Editing a nanobody against 4a-hydroxytetrahydrobiopterin dehydratase

The target is 4a-hydroxytetrahydrobiopterin dehydratase from Streptacidiphilus: MMREPLADAAVTQGLASAPGWSREGDSLVAAYKPGRDRVLAFYTALAALEDELNHHATVTILYGSVALRVNTHDAGDRITATDLRFAERVAALAKDLDVPNT

The starting nanobody, numbered sequentially along its chain, is: EVQLVESGGGLVQTGDSLRLSCAASGSTFIILNMAWFRQAPGKQRELVARVIFLTDITYADFAKVRFTISRDTAKQTVYLQMSSLRPEDTAVYYCAVSLLGLEYWGQGTQVTVSS

In silico complex, binder last:
Amino acid sequence: MMREPLADAAVTQGLASAPGWSREGDSLVAAYKPGRDRVLAFYTALAALEDELNHHATVTILYGSVALRVNTHDAGDRITATDLRFAERVAALAKDLDVPNT
Amino acid sequence: EVQLVESGGGLVQTGDSLRLSCAASGSTFIILNMAWFRQAPGKQRELVARVIFLTDITYADFAKVRFTISRDTAKQTVYLQMSSLRPEDTAVYYCAVSLLGLEYWGQGTQVTVSS
């Protein structure tokens, strides 16, 4: 389990496998627009994924949009390989449910 | 661990109907992406129909008129009603689901349509 902060180049390279995610400071961020009718079902699936991975983002729901911010608290609130793996899995979940990025 | 069990395949004649079923078990999470694919010998596996978010349905062009996908959410089961079957529908039909971004496939059920 990789709990060490990543160098900037490693973060940049890792984001290639997580379409729709970007870096903002010491966090990875993404926003999705499932729409108001689907936001509850999307968040329920997202929360189940977070629990499966034992890794949880800051999640903001505004009407039909879901924004995520994640880093690794145990690594001094820095970006680790765990955060990149999380971003990749969330991107796959969104793709499988045909949920676009904002 | 998600397990998929397809049933309802068999040997039928041109013009007959069949109903395929696929029950998903081993998940405590609701499955929001369920699909049927088929593969005839020597051909690529192709989508037949898919349902996303319980009610968003996509059909392949060949399936739009003669096939109907539906689901029973309480049973986590997806169905494919096939009508007016023709010999070109002969294939192994596969159930596929996506759960938490991972794909799961059944072993397939053979449908054979004779002249």

Every structure and every shift in binding described here comes from prediction, not measurement.

What happens with F29->Y and S98->K, where the binder's F29 rests on target A48 and its S98 on target D96? The variant ranks worse than the starting design, which remains the template, the best design so far. No reliable binding mode emerges, so contacts cannot show which edit is responsible.

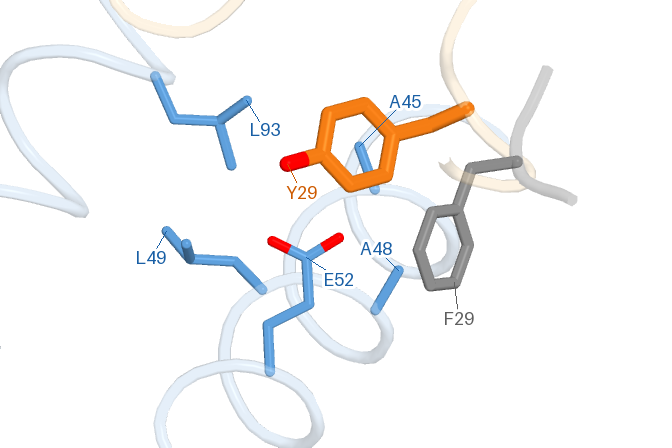
Binder edit F29->Y is shown near target A48 and E52, with the old side chain gray, the new one orange and target residues blue. Throughout, dashed lines are the polar contacts of just the one model drawn; only those that persist from model to model count as bonds in the text.

How do N33->S and S98->F fare, given that binder N33 hydrogen-bonds to the backbone of target D96 and binder S98 lies against the same residue? Computed binding goes up sharply, and this becomes the template. S33 keeps the hydrogen bond, F98 leans on target D96, and binder R50 gains a salt bridge to target D98. The shorter serine may let the binder settle closer while the ring buries more surface, though neither edit can take the credit alone.

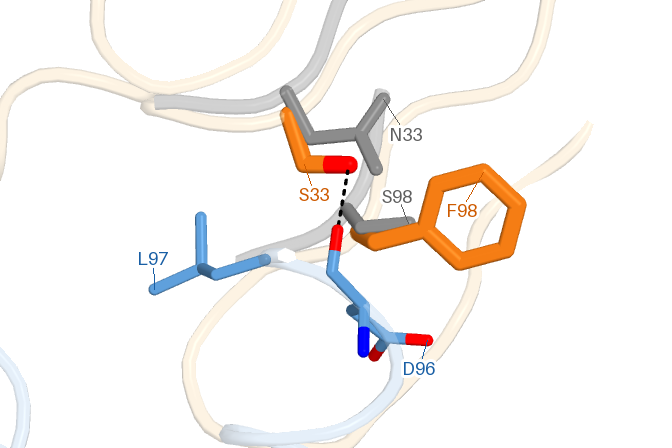
Binder edits N33->S and S98->F appear with target D96 and L97.

What about L32->I and G101->F, where binder L32 touches target L97 and binder G101 only grazes target R89, A92, L93 and D96? The pair comes out far behind in the prediction and is dropped. The binder has no dependable placement. A ring may not fit where glycine sat, or the branching of isoleucine may disturb CDR1.

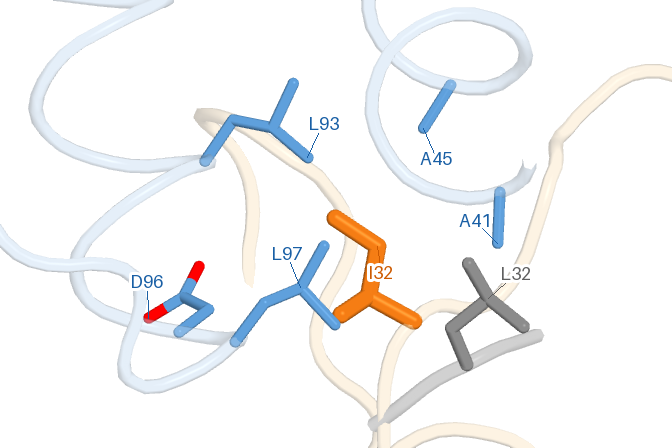
Binder edit L32->I is overlaid on the template's pose near target A41 and L97.

Does D56->E matter, when the binder's aspartate already lies against target R38 and forms a salt bridge with it? The variant outperforms the template in silico and replaces it. E56 keeps the salt bridge without the close packing, and binder L100 gains contact with target A45. The extra methylene perhaps lets the charges pair while the rest of the binder sits more comfortably.

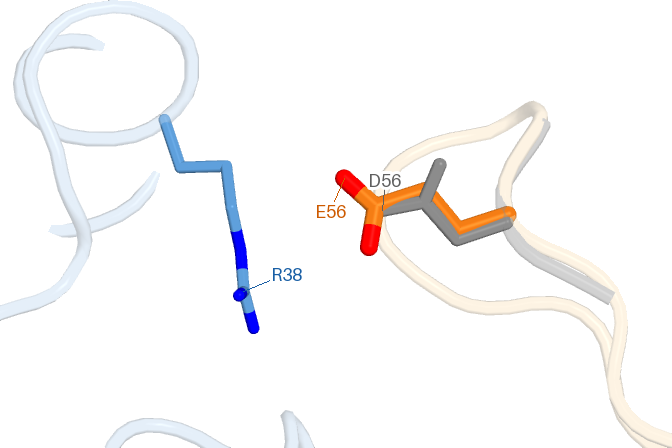
Binder edit D56->E is drawn with target R38.

What follows from S33->E and G101->Y, which change the binder's link to the backbone of target D96 and the glycine skimming the helix around target A92? Computed binding falls steeply, and the template stands. The complex is too uncertain to read. Glutamate could be repelled by target D96, and tyrosine could crowd the helix.

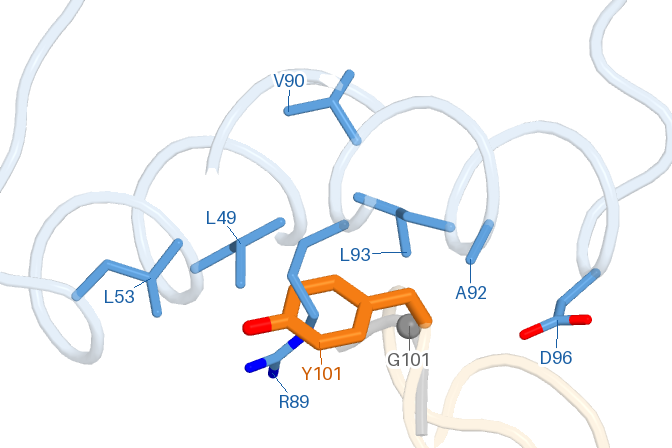
Binder edit G101->Y is set on the template's pose beside target R89, A92, L93 and D96.

What does I52->S do to a CDR2 position that nestles against target L97 and D98? It ranks far worse, so isoleucine stays. No convincing arrangement is found, but this single edit ties the loss to one position. Small, polar serine probably cannot replace the hydrophobic cover that isoleucine gives target L97.

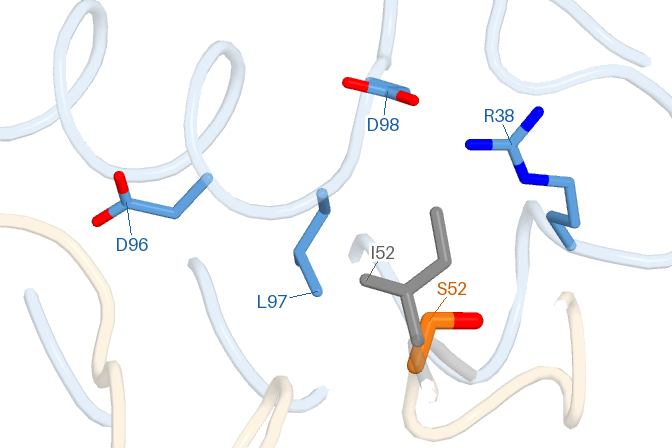
Binder edit I52->S is placed on the template's pose near target L97 and D98.

How does the binder take F53->D and F98->Y, when its F53 touches target R38, A41, F42, L97 and V99, and its F98 touches target D96? It underperforms heavily in silico, and neither edit is kept. No trustworthy contacts are available. Putting a carboxylate into a largely nonpolar patch is a plausible cost, even with target R38 nearby, but the tyrosine's hydroxyl may contribute too.

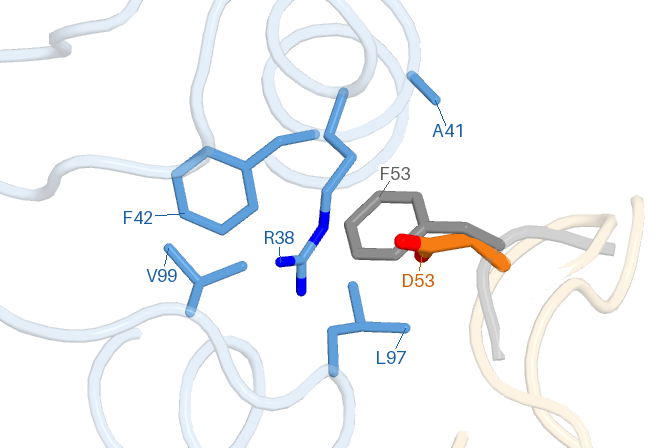
Binder edit F53->D is overlaid on the template's pose among target R38, A41, F42, L97 and V99.

What if L32->F and F53->L swap the binder's leucine on target A41 and L97 with its phenylalanine, which shares those partners? The swap lands far behind in the prediction, leaving the template unchanged. It yields no settled binding mode. Both positions stay hydrophobic, which suggests that size and shape matter at one or both.

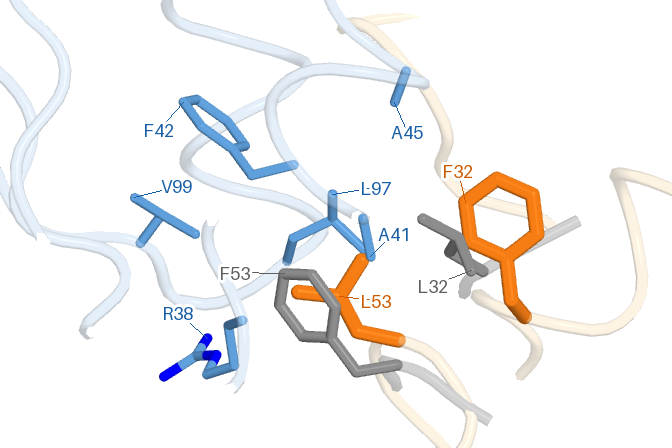
Binder edits L32->F and F53->L are set on the template's pose near target A41, F42, L97 and V99.

What comes of I52->V and L102->V, which shorten the binder's isoleucine on target L97 and D98 and its leucine on target R89? Computed binding goes down a long way, and both edits are discarded. The modelled arrangement is unreliable. Each side chain loses just one carbon, so at least one of these contacts may depend on its full reach.

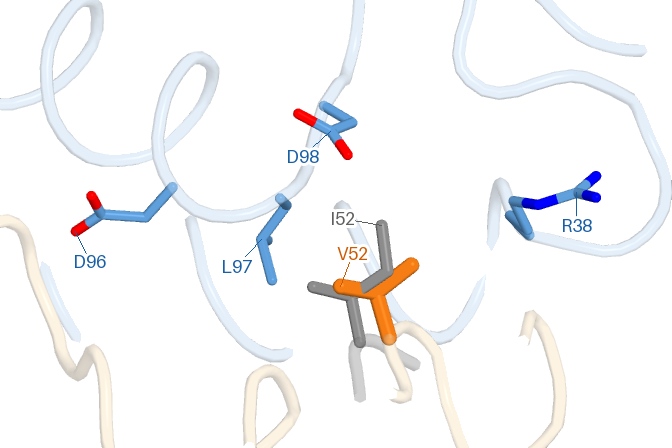
Binder edit I52->V is shown with target R38, D96, L97 and D98.

Where do F53->K and L100->Y lead, when binder F53 fills the patch around target F42 and L97, and binder L100 lies on target A45, A48 and L49 while its backbone hydrogen-bonds to target R89? The variant ranks far worse, and the template is retained. Its contacts cannot be assigned with confidence. Lysine would bring a positive charge into a mostly nonpolar site beside target R38, and tyrosine may be too large for leucine's place on the helix.

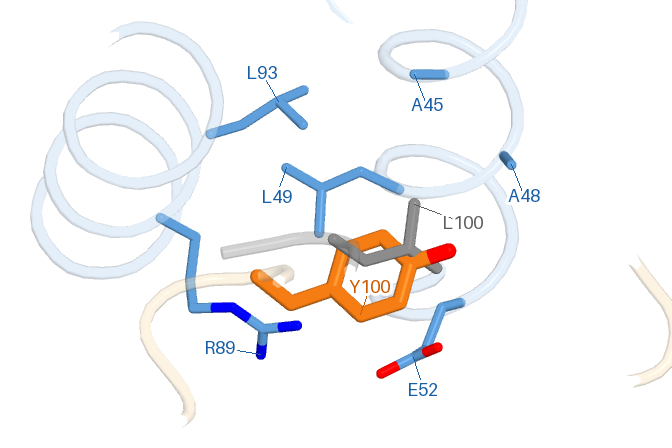
Binder edit L100->Y is laid onto the template's pose near target A45, A48, L49, E52 and R89.

How do T28->K and F29->Y play out in CDR1, where T28 has no lasting target contact and F29 rests on target A48? The pair ranks better and becomes the template. K28 forms a salt bridge with target E52, while Y29 stays on A48 and also touches and hydrogen-bonds to E52. Binder L100 trades its contact with target A45 for one with E52.

A positive charge and a hydroxyl both suit a carboxylate, which probably explains the gain, though their shares are unknown. F29->Y also appears in the first round, so that loss may reflect S98->K or the different template.

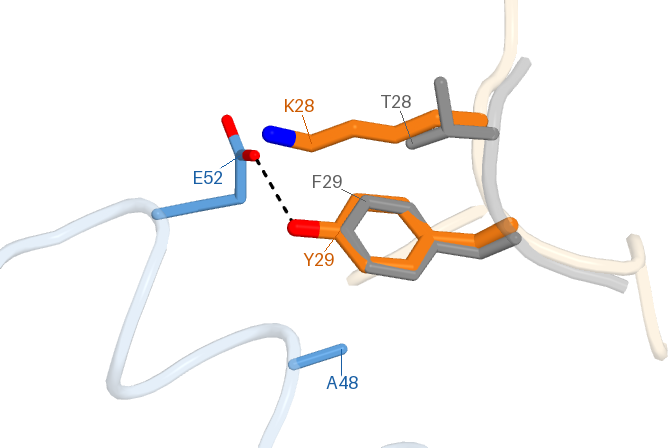
Binder edits T28->K and F29->Y are drawn with target A48 and E52.

What is the effect of I30->E and T55->N, at CDR1 and CDR2 positions with no consistent partner on the target? Computed binding stays about level, and neither edit is adopted. The new side chains find no steady partner either, so they probably face solvent.

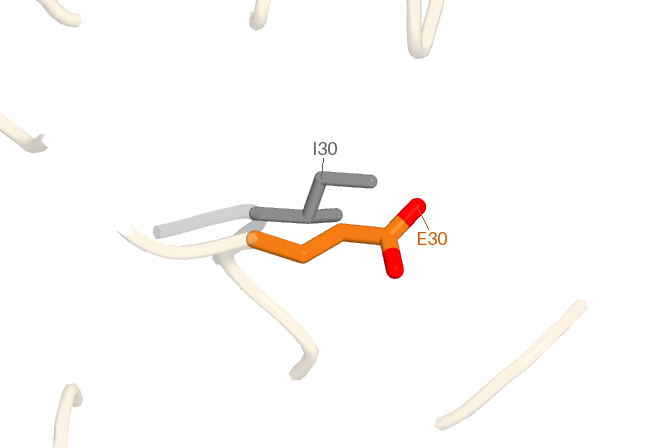
Binder edit I30->E is shown, with no target residue near enough to draw.

And what does I30->E do alone, replacing an isoleucine that makes no regular contact with the target? It ranks about the same, and the template carries on. Binder E30 also stays off the target, which suggests that the previous round hides no large opposing effects.

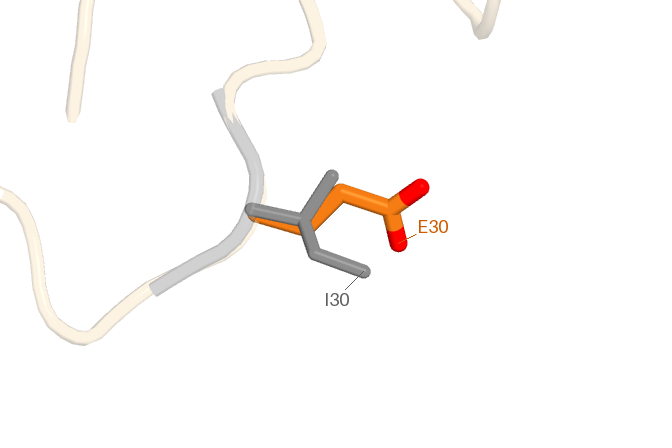
Binder edit I30->E appears by itself, as no target residue lies close by.

What happens when S33->D and I52->Y replace the binder's serine on the backbone of target D96 and its isoleucine against target L97 and D98? The pair underperforms by a wide margin in silico and is set aside. No credible complex results. Aspartate would put a negative charge near target D96, and tyrosine may overfill a space that seems fitted to isoleucine.

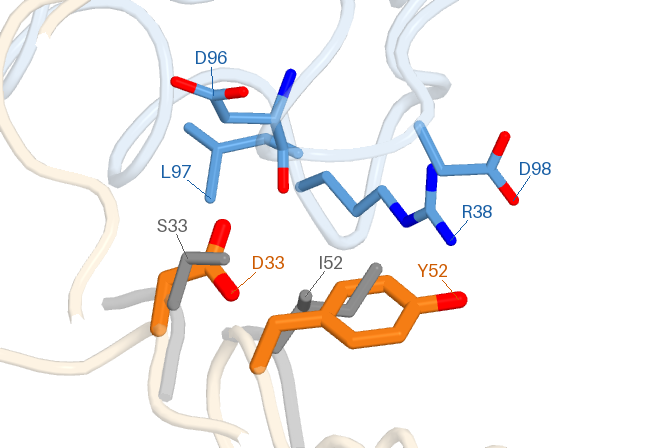
Binder edits S33->D and I52->Y are overlaid on the template's pose with target R38, D96, L97 and D98.

How do L54->E and T55->N fare, at neighbouring CDR2 positions that lack a stable target contact? They come out roughly even in the prediction and are not carried forward. Neither new residue engages the target, which is probably why even an added charge makes little difference.

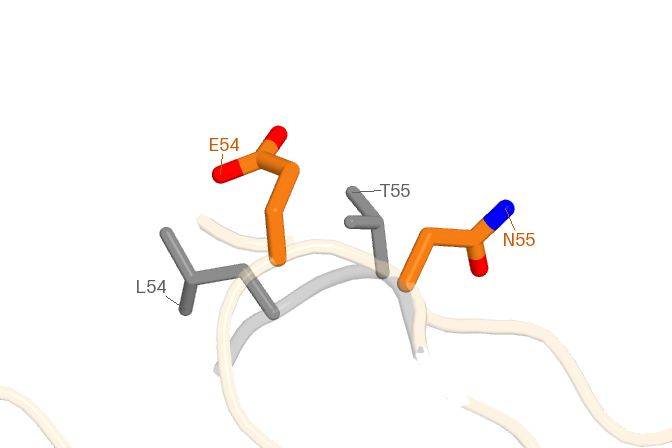
Binder edits L54->E and T55->N are shown, with no target residue within drawing range.

Does T55->N matter on its own, where the binder's threonine has no lasting hold on the target? Computed binding is essentially unchanged, so threonine stays. Asparagine makes no steady contact either, and one small polar residue seems to serve as well as the other.

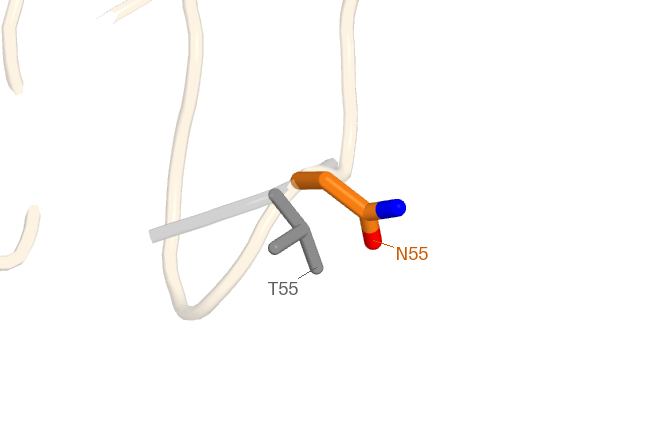
Binder edit T55->N is pictured without any nearby target residue.

What about E56->D and F98->S, which restore the starting residues where binder E56 pairs with target R38 and binder F98 leans on target D96? The variant comes out behind in the prediction, and the template holds. D56 keeps the salt bridge, and S98 both touches and hydrogen-bonds to target D96, but binder E103 now sits close to that same negative residue. The new hydrogen bond apparently does not make up for some combination of this repulsion, the lost ring and the shorter acid.

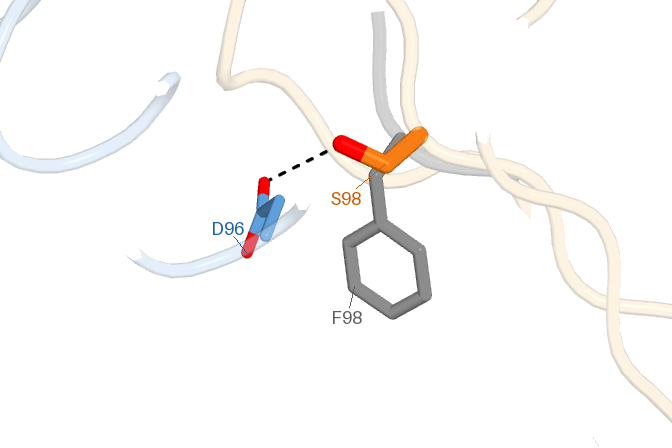
Binder edit F98->S is drawn with target D96.

The best design overall carries T28->K, F29->Y, N33->S, D56->E and S98->F. It ranks far better than the starting nanobody, and its interface is predicted with confidence.

Its sequence is: EVQLVESGGGLVQTGDSLRLSCAASGSKYIILSMAWFRQAPGKQRELVARVIFLTEITYADFAKVRFTISRDTAKQTVYLQMSSLRPEDTAVYYCAVFLLGLEYWGQGTQVTVSS

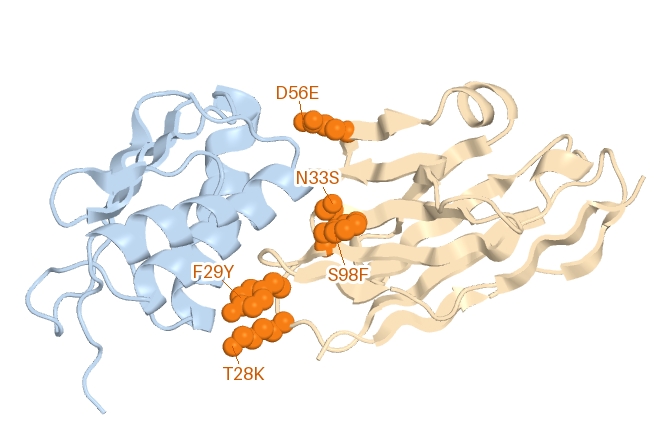
The whole final complex is shown with the target pale blue, the binder pale orange and the side chains that differ from the start as orange spheres.

What, then, does this target want from a binder? The predictions favor a closely fitted hydrophobic centre, with binder L32, I52 and F53 gathered around target L97, and F53 also reaching target R38, A41, F42 and V99. Of these three, only I52 is tested alone. In CDR3, binder L100 covers target A48, L49 and E52 and hydrogen-bonds through its backbone to target R89, which binder L102 also touches. Beside target D96, the preferred combination is a small hydrogen-bonding serine at binder position 33 and phenylalanine at 98.

Around that centre, the predictions favor complementary polar groups: binder K28 and Y29 for target E52, binder R50 for target D98, and glutamate over aspartate at binder position 56 for target R38. Binder positions 30, 54 and 55 tolerate the edits tried without benefit. The predictions argue against serine at binder position 52 and, less certainly because the edits come in pairs, against acids at 33, lysine at 98, rings at 100 or 101, and other changes of size, shape or charge in the hydrophobic centre.